Binder design against a bacterial FAS1-like dehydratase domain-containing protein

A tyrosine on one of the target's helices marks this site, offering both a ring to lean on and a hydroxyl for hydrogen bonding. The target is a bacterial FAS1-like dehydratase domain-containing protein, and the binder is an 89-residue minibinder. Every structure here is predicted, and every outcome is computed from those models rather than measured.

Target sequence: MPEEKLPEWFETDFFLHDKQQRSWDELEVGEEYETVPFTVTAERIAKYVEGTEDYNPVFCDEEAAKDSQFGGIIAPPTIVVPIVFATTPPDIWIKMPGAVNPGQKLEFGVPVRPGDTIRCRARLTDKYTKRGRKYAMGRMHILNQRDEVVCVWTGGLILPR

Starting binder: MIRLTIDFFYPGDEPPDASGAEPLDASEDNRPMLAAARTMFQAQGEVLPPAKHEVGAETDENGVERLYVFRRDADGTLTLVARVIRERD

In silico complex, binder last:
Amino acid sequence: MPEEKLPEWFETDFFLHDKQQRSWDELEVGEEYETVPFTVTAERIAKYVEGTEDYNPVFCDEEAAKDSQFGGIIAPPTIVVPIVFATTPPDIWIKMPGAVNPGQKLEFGVPVRPGDTIRCRARLTDKYTKRGRKYAMGRMHILNQRDEVVCVWTGGLILPR
Amino acid sequence: MIRLTIDFFYPGDEPPDASGAEPLDASEDNRPMLAAARTMFQAQGEVLPPAKHEVGAETDENGVERLYVFRRDADGTLTLVARVIRERD
Repeated sequence: MPEEKLPEWFETDFFLHDKQQRSWDELEVGEEYETVPFTVTAERIAKYVEGTEDYNPVFCDEEAAKDSQFGGIIAPPTIVVPIVFATTPPDIWIKMPGAVNPGQKLEFGVPVRPGDTIRCRARLTDKYTKRGRKYAMGRMHILNQRDEVVCVWTGGLILPR
Repeated sequence: MIRLTIDFFYPGDEPPDASGAEPLDASEDNRPMLAAARTMFQAQGEVLPPAKHEVGAETDENGVERLYVFRRDADGTLTLVARVIRERD
């Protein structure tokens, strides 16, 4: 059977070892990036539910979820946030240490279910300065294994350098 | 479709007017919006302890929901630190 297990360090440090950090000046508007697919397990959903304390029955009660419009357990839609951070290489603008978050917009599409894989396609859409702060703006499409849109995520970060 | 817009406010910002928000406890209805704010704070490396944050909410005539997250400072002042806007199509 094919191996689907990611390396032990994938969720922590893998991409940090392979890439140099880039400064704001080195970013190019229009650059694109795509993550490797990440499998969203029932265990990861349960840990995210516990960590956010969002115990909506459709996230954690199999019988309630089965009776819902979803026909089974779904992940809380915001689970895409920590997954995108975990799977993004260190030289992509969202991973710069010390970045400040002014705000983000998330537009949700199809739900994530246990066993789904998701990946993120990101584009740097703008960079600019405002009141001495360096903004890097992006648009990300989070897709499942059937290329259905899970989330469209737009927003930016203020970079320290 | 559900759309969440999450804004964070820092010293020196001009925050939006939240005076119309009604205090909420952590009920089932506000859990998704609070979870969104917590997730984004955690992505910044910040801790959002429940005892130091107060939550207010309002829904306008078009059904647009706003959740406001306040930090209670040591002098008792409430400082707006985040707003989550939820829109449903």

The binder's first strand pairs, backbone to backbone, with target Pro102, Gln104, Leu106 and Phe108. Its first helix lies across the tyrosine, Tyr48, along with target Val81, Phe85 and Trp153. Each variant is made from the baseline, the best design so far, and compared with it.

1. Binder isoleucine 2, which rests against target Phe108 and pairs with its backbone, changes to tryptophan. The calculation has no clear preference, so the baseline stays. Trp2 keeps these interactions and reaches target Pro77, but the extra surface apparently adds little.

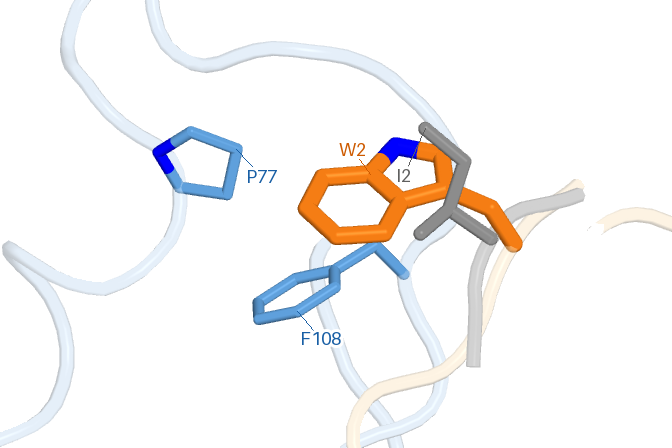
Isoleucine 2 to tryptophan, with the old side chain gray, the new one orange, and target Pro77 and Phe108 blue. The close-ups each come from a single predicted structure, whose polar contacts are dashed; the text goes by what most predictions agree on, which may be fewer bonds.

2. Binder tyrosine 10 becomes leucine; this loop tyrosine touches target Val100 and Asn101 and hydrogen-bonds to the Asn101 backbone. The result is about even, and Tyr10 stays. Leu10 meets target Val100 and Arg133, and the binder's Pro11 backbone bonds to Arg133, while binder Ala43 leaves target Phe85. Gains and losses may cancel.

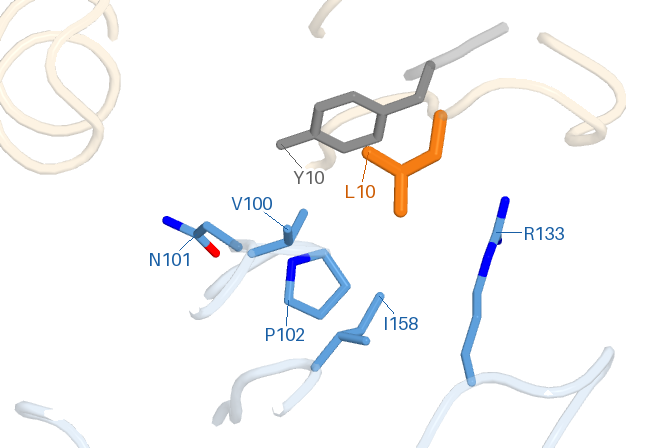
Tyrosine 10 to leucine, near target Val100, Asn101 and Arg133.

3. In the binder helix, arginine 38, hydrogen-bonded to the backbone of target Thr52, changes to lysine. The calculation favors this variant, which becomes the baseline. Lys38 lies against Thr52 and forms a salt bridge with target Glu53, suggesting that the shorter side chain places its positive charge better.

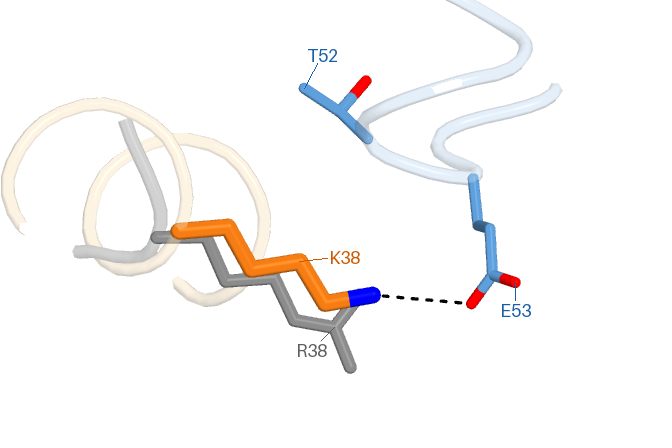
Arginine 38 to lysine, with target Thr52 and Glu53.

4. Binder tyrosine 10, the partner of target Val100 and Asn101, becomes proline. This mutation is disfavored. Pro10 has no lasting hold on the target, and binder Lys38 loses target Thr52 and Glu53. Proline probably lacks the reach, and may also constrain the loop.

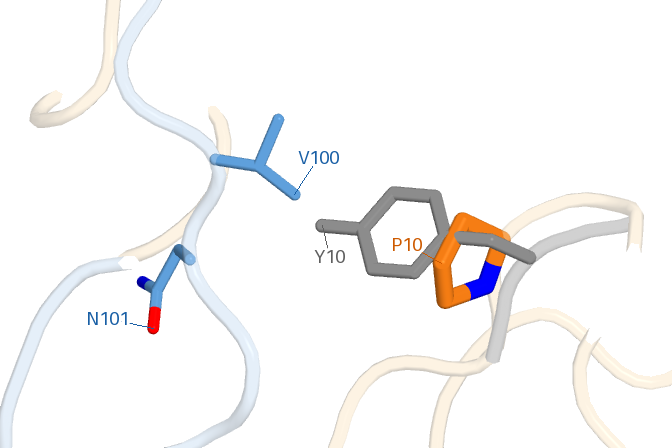
Tyrosine 10 to proline, with target Val100 and Asn101.

5. Glutamine 44 of the binder helix, which lies against target Asn101, changes to leucine. The calculation strongly disfavors it. Leu44 only grazes target Asn101 and Gln104, and packing is lost between binder Tyr10 and Asn101 and between binder Ala43 and target Phe85. A branched hydrocarbon likely suits these amide neighbors poorly.

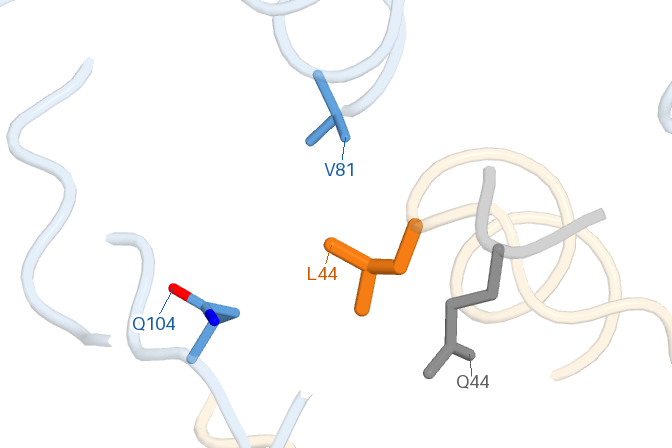
Glutamine 44 to leucine near target Val81 and Gln104, with the old binder laid onto the new pose.

6. Binder alanine 36, a helix residue just brushing target Thr78, becomes arginine. The variant is heavily disfavored. Arg36 finds no stable partner, binder Thr39 loses its hydrogen bond to target Tyr48 and its contact with Val81, and binder Lys38 no longer rests on target Thr52. A long, charged side chain here seems to unsettle the helix's fit.

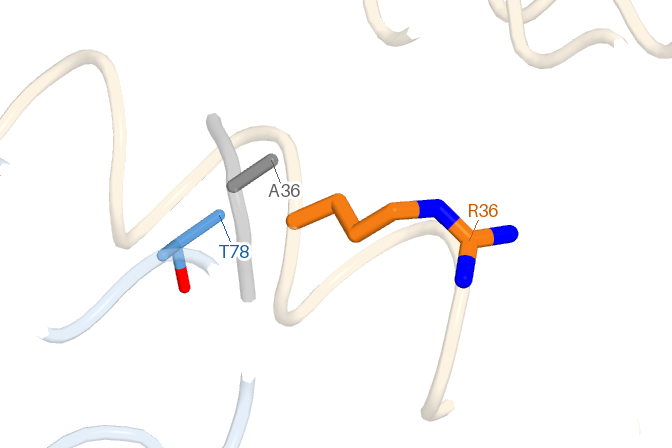
Alanine 36 to arginine, beside target Thr78.

7. Binder tyrosine 10 changes to alanine, removing the ring that meets target Val100 and Asn101. The calculation disfavors the mutation. Ala10 makes no persistent target contact, and no other contact is lost. Since leucine is tolerated and proline is not, this position probably needs enough bulk to reach Val100.

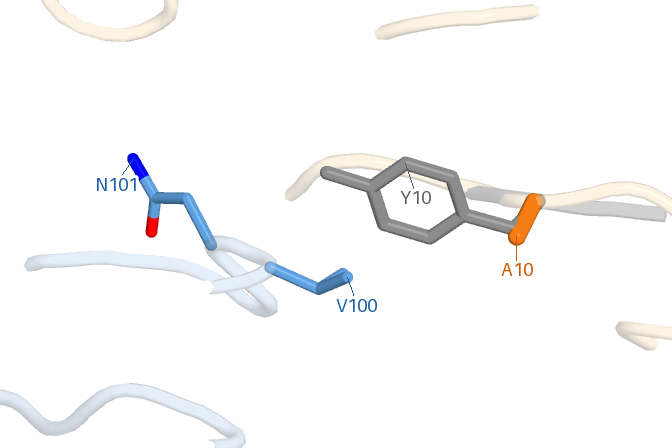
Tyrosine 10 to alanine, with target Val100 and Asn101.

8. Binder threonine 39, which hydrogen-bonds to target Tyr48 and nestles against it and Val81, becomes glutamine. This helix variant is disfavored. Gln39 still touches Tyr48 but gives up the hydrogen bond and Val81. Binder Lys38 also loses target Thr52 and Glu53, although binder Phe8 gains target Gly103. Glutamine's polar group may simply sit too far from the helix.

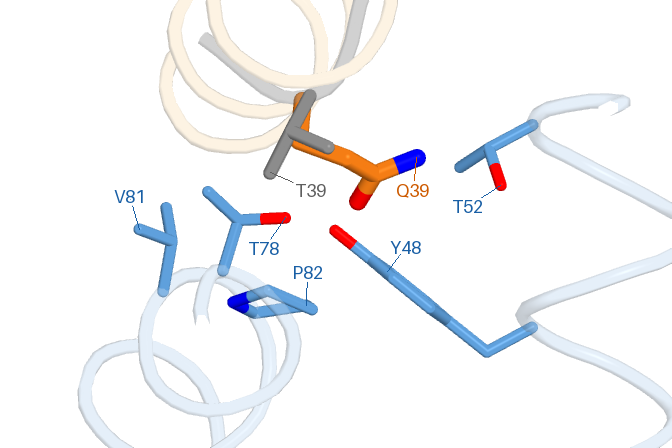
Threonine 39 to glutamine, among target Tyr48, Thr52 and Val81.

9. Alanine 43 of the binder helix, in contact with target Phe85, changes to methionine. The calculation rates the two alike, and alanine remains. Met43 adds target Phe14 and Pro82, but binder Met40 loses target Leu106, perhaps trading one hydrophobic contact for another.

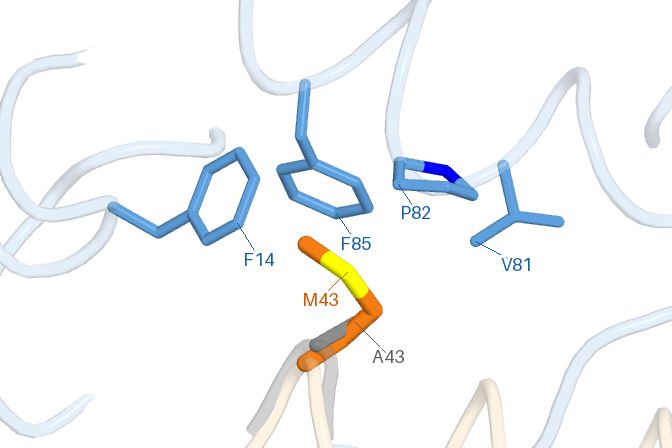
Alanine 43 to methionine, with target Phe14, Val81, Pro82 and Phe85.

10. Binder alanine 36, with its glancing contact to target Thr78, becomes leucine. Favored by the calculation, the mutation joins Lys38 in the baseline. Leu36 settles against target Thr78 and Leu106, and binder Ile6 against target Gln104, while binder Thr39 and Met40 lose packing with target Tyr48 and Leu106, respectively. Leucine plausibly fills space that alanine leaves open, without arginine's length or charge.

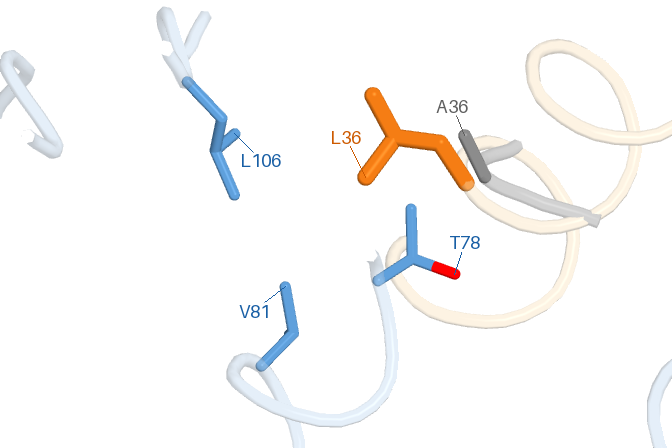
Alanine 36 to leucine, with target Thr78, Val81 and Leu106.

11. Binder valine 47, a loop residue with no regular target partner, changes to tyrosine. The variant is neither favored nor disfavored, and the baseline stands. Tyr47 also fails to engage the target consistently, which probably explains the tie.

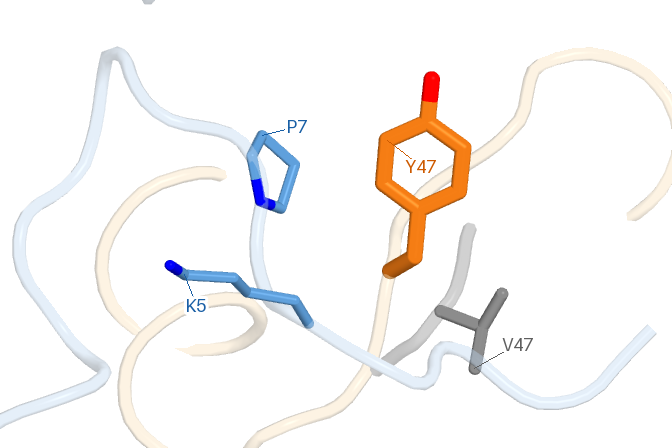
Valine 47 to tyrosine, with target Lys5 and Pro7.

12. On the binder's first strand, phenylalanine 8 touches target Asn101 and pairs with the Pro102 backbone; here it becomes valine. The calculation disfavors this by a wide margin. Val8 retains the backbone hydrogen bond but loses Asn101. Valine generally suits strands, so the missing ring is the likely cause.

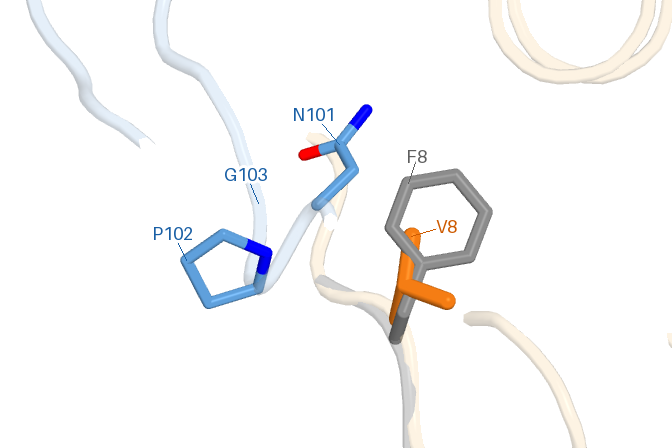
Phenylalanine 8 to valine, with target Asn101, Pro102 and Gly103.

13. Binder proline 49, in a loop and without sustained target contact, changes to threonine. The variant is favored and becomes the baseline. Thr49 has no steady partner either. Elsewhere, binder Arg31 gains a salt bridge with target Asp54 and a contact with Asn56, while binder Leu36 loses target Leu106. A freer loop might let the helix adjust, but the contacts at position 49 do not explain the result.

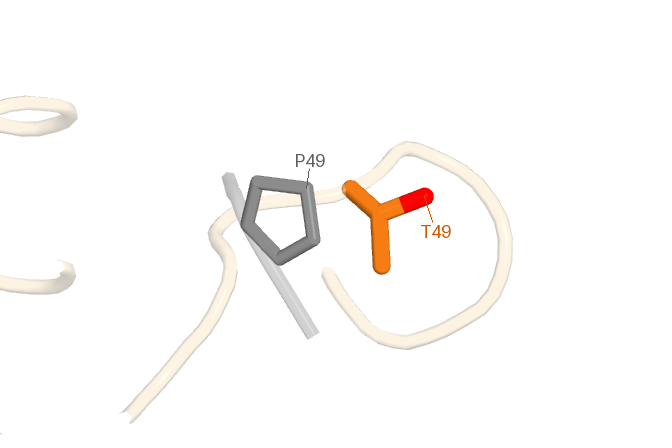
Proline 49 to threonine, with the old binder laid onto the new pose and no target residue near enough to draw.

14. Proline 32 of the binder helix, which skims target Asp54, becomes threonine. The calculation is indifferent, so proline stays. Thr32 lightly brushes target Asp54 and Thr78, binder Ala35 gains Asp54, and binder Arg31 loses target Asn56. These small shifts appear to balance.

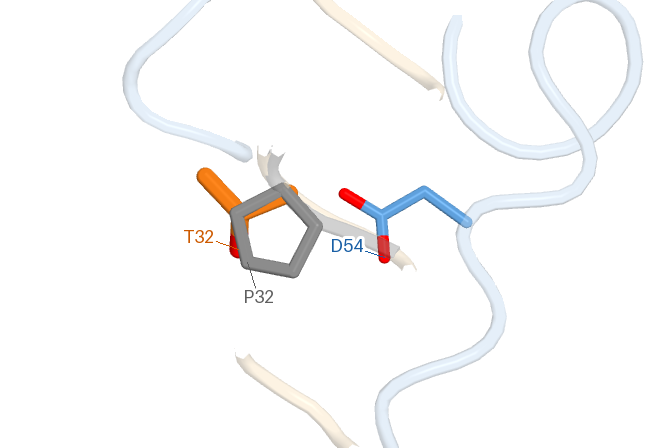
Proline 32 to threonine, beside target Asp54.

15. Binder alanine 26, a loop residue that keeps no contact with the target, changes to aspartate. It comes out about level with the baseline and is not kept. Asp26 likewise finds no target partner, so its charge presumably matters little.

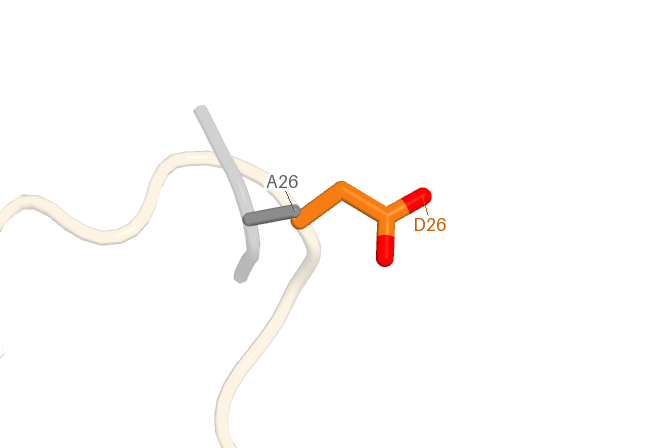
Alanine 26 to aspartate, with no target residue close enough to show.

The best design is variant 13, which combines arginine 38 to lysine, alanine 36 to leucine and proline 49 to threonine. The calculation strongly favors it over the start, and its interface is predicted with confidence.

Final binder: MIRLTIDFFYPGDEPPDASGAEPLDASEDNRPMLALAKTMFQAQGEVLTPAKHEVGAETDENGVERLYVFRRDADGTLTLVARVIRERD

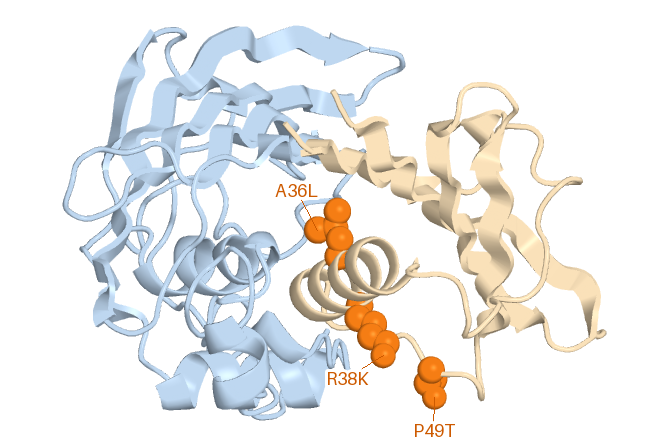
The final complex, with the target pale blue, the binder pale orange and the side chains that differ from the start as orange spheres.

The predictions favor a binder that presents a strand and a helix together. On the strand, binder positions 2, 4, 6 and 8 pair with the target backbone, and Arg3 forms a salt bridge with target Glu107. Near target Val100 and Asn101, side chains matter too: phenylalanine is much preferred to valine at binder position 8, and position 10 calls for bulk, whether tyrosine or leucine.

Along the binder helix, the favored residues are a medium hydrophobic one at 36 against target Thr78, lysine at 38 for target Glu53, a short hydroxyl side chain at 39 for target Tyr48, and glutamine at 44, which hydrogen-bonds to target Asn101 in the final model. Binder Arg31 meets target Asp54 and binder Met40 covers target Val81 and Trp153, though neither is varied. Off the interface, threonine is preferred to proline at 49.

The predictions argue against arginine at binder position 36, glutamine at 39, leucine at 44, valine at 8, and alanine or proline at 10. The larger side chains tried at 2, 43 and 47 bring no clear computed benefit.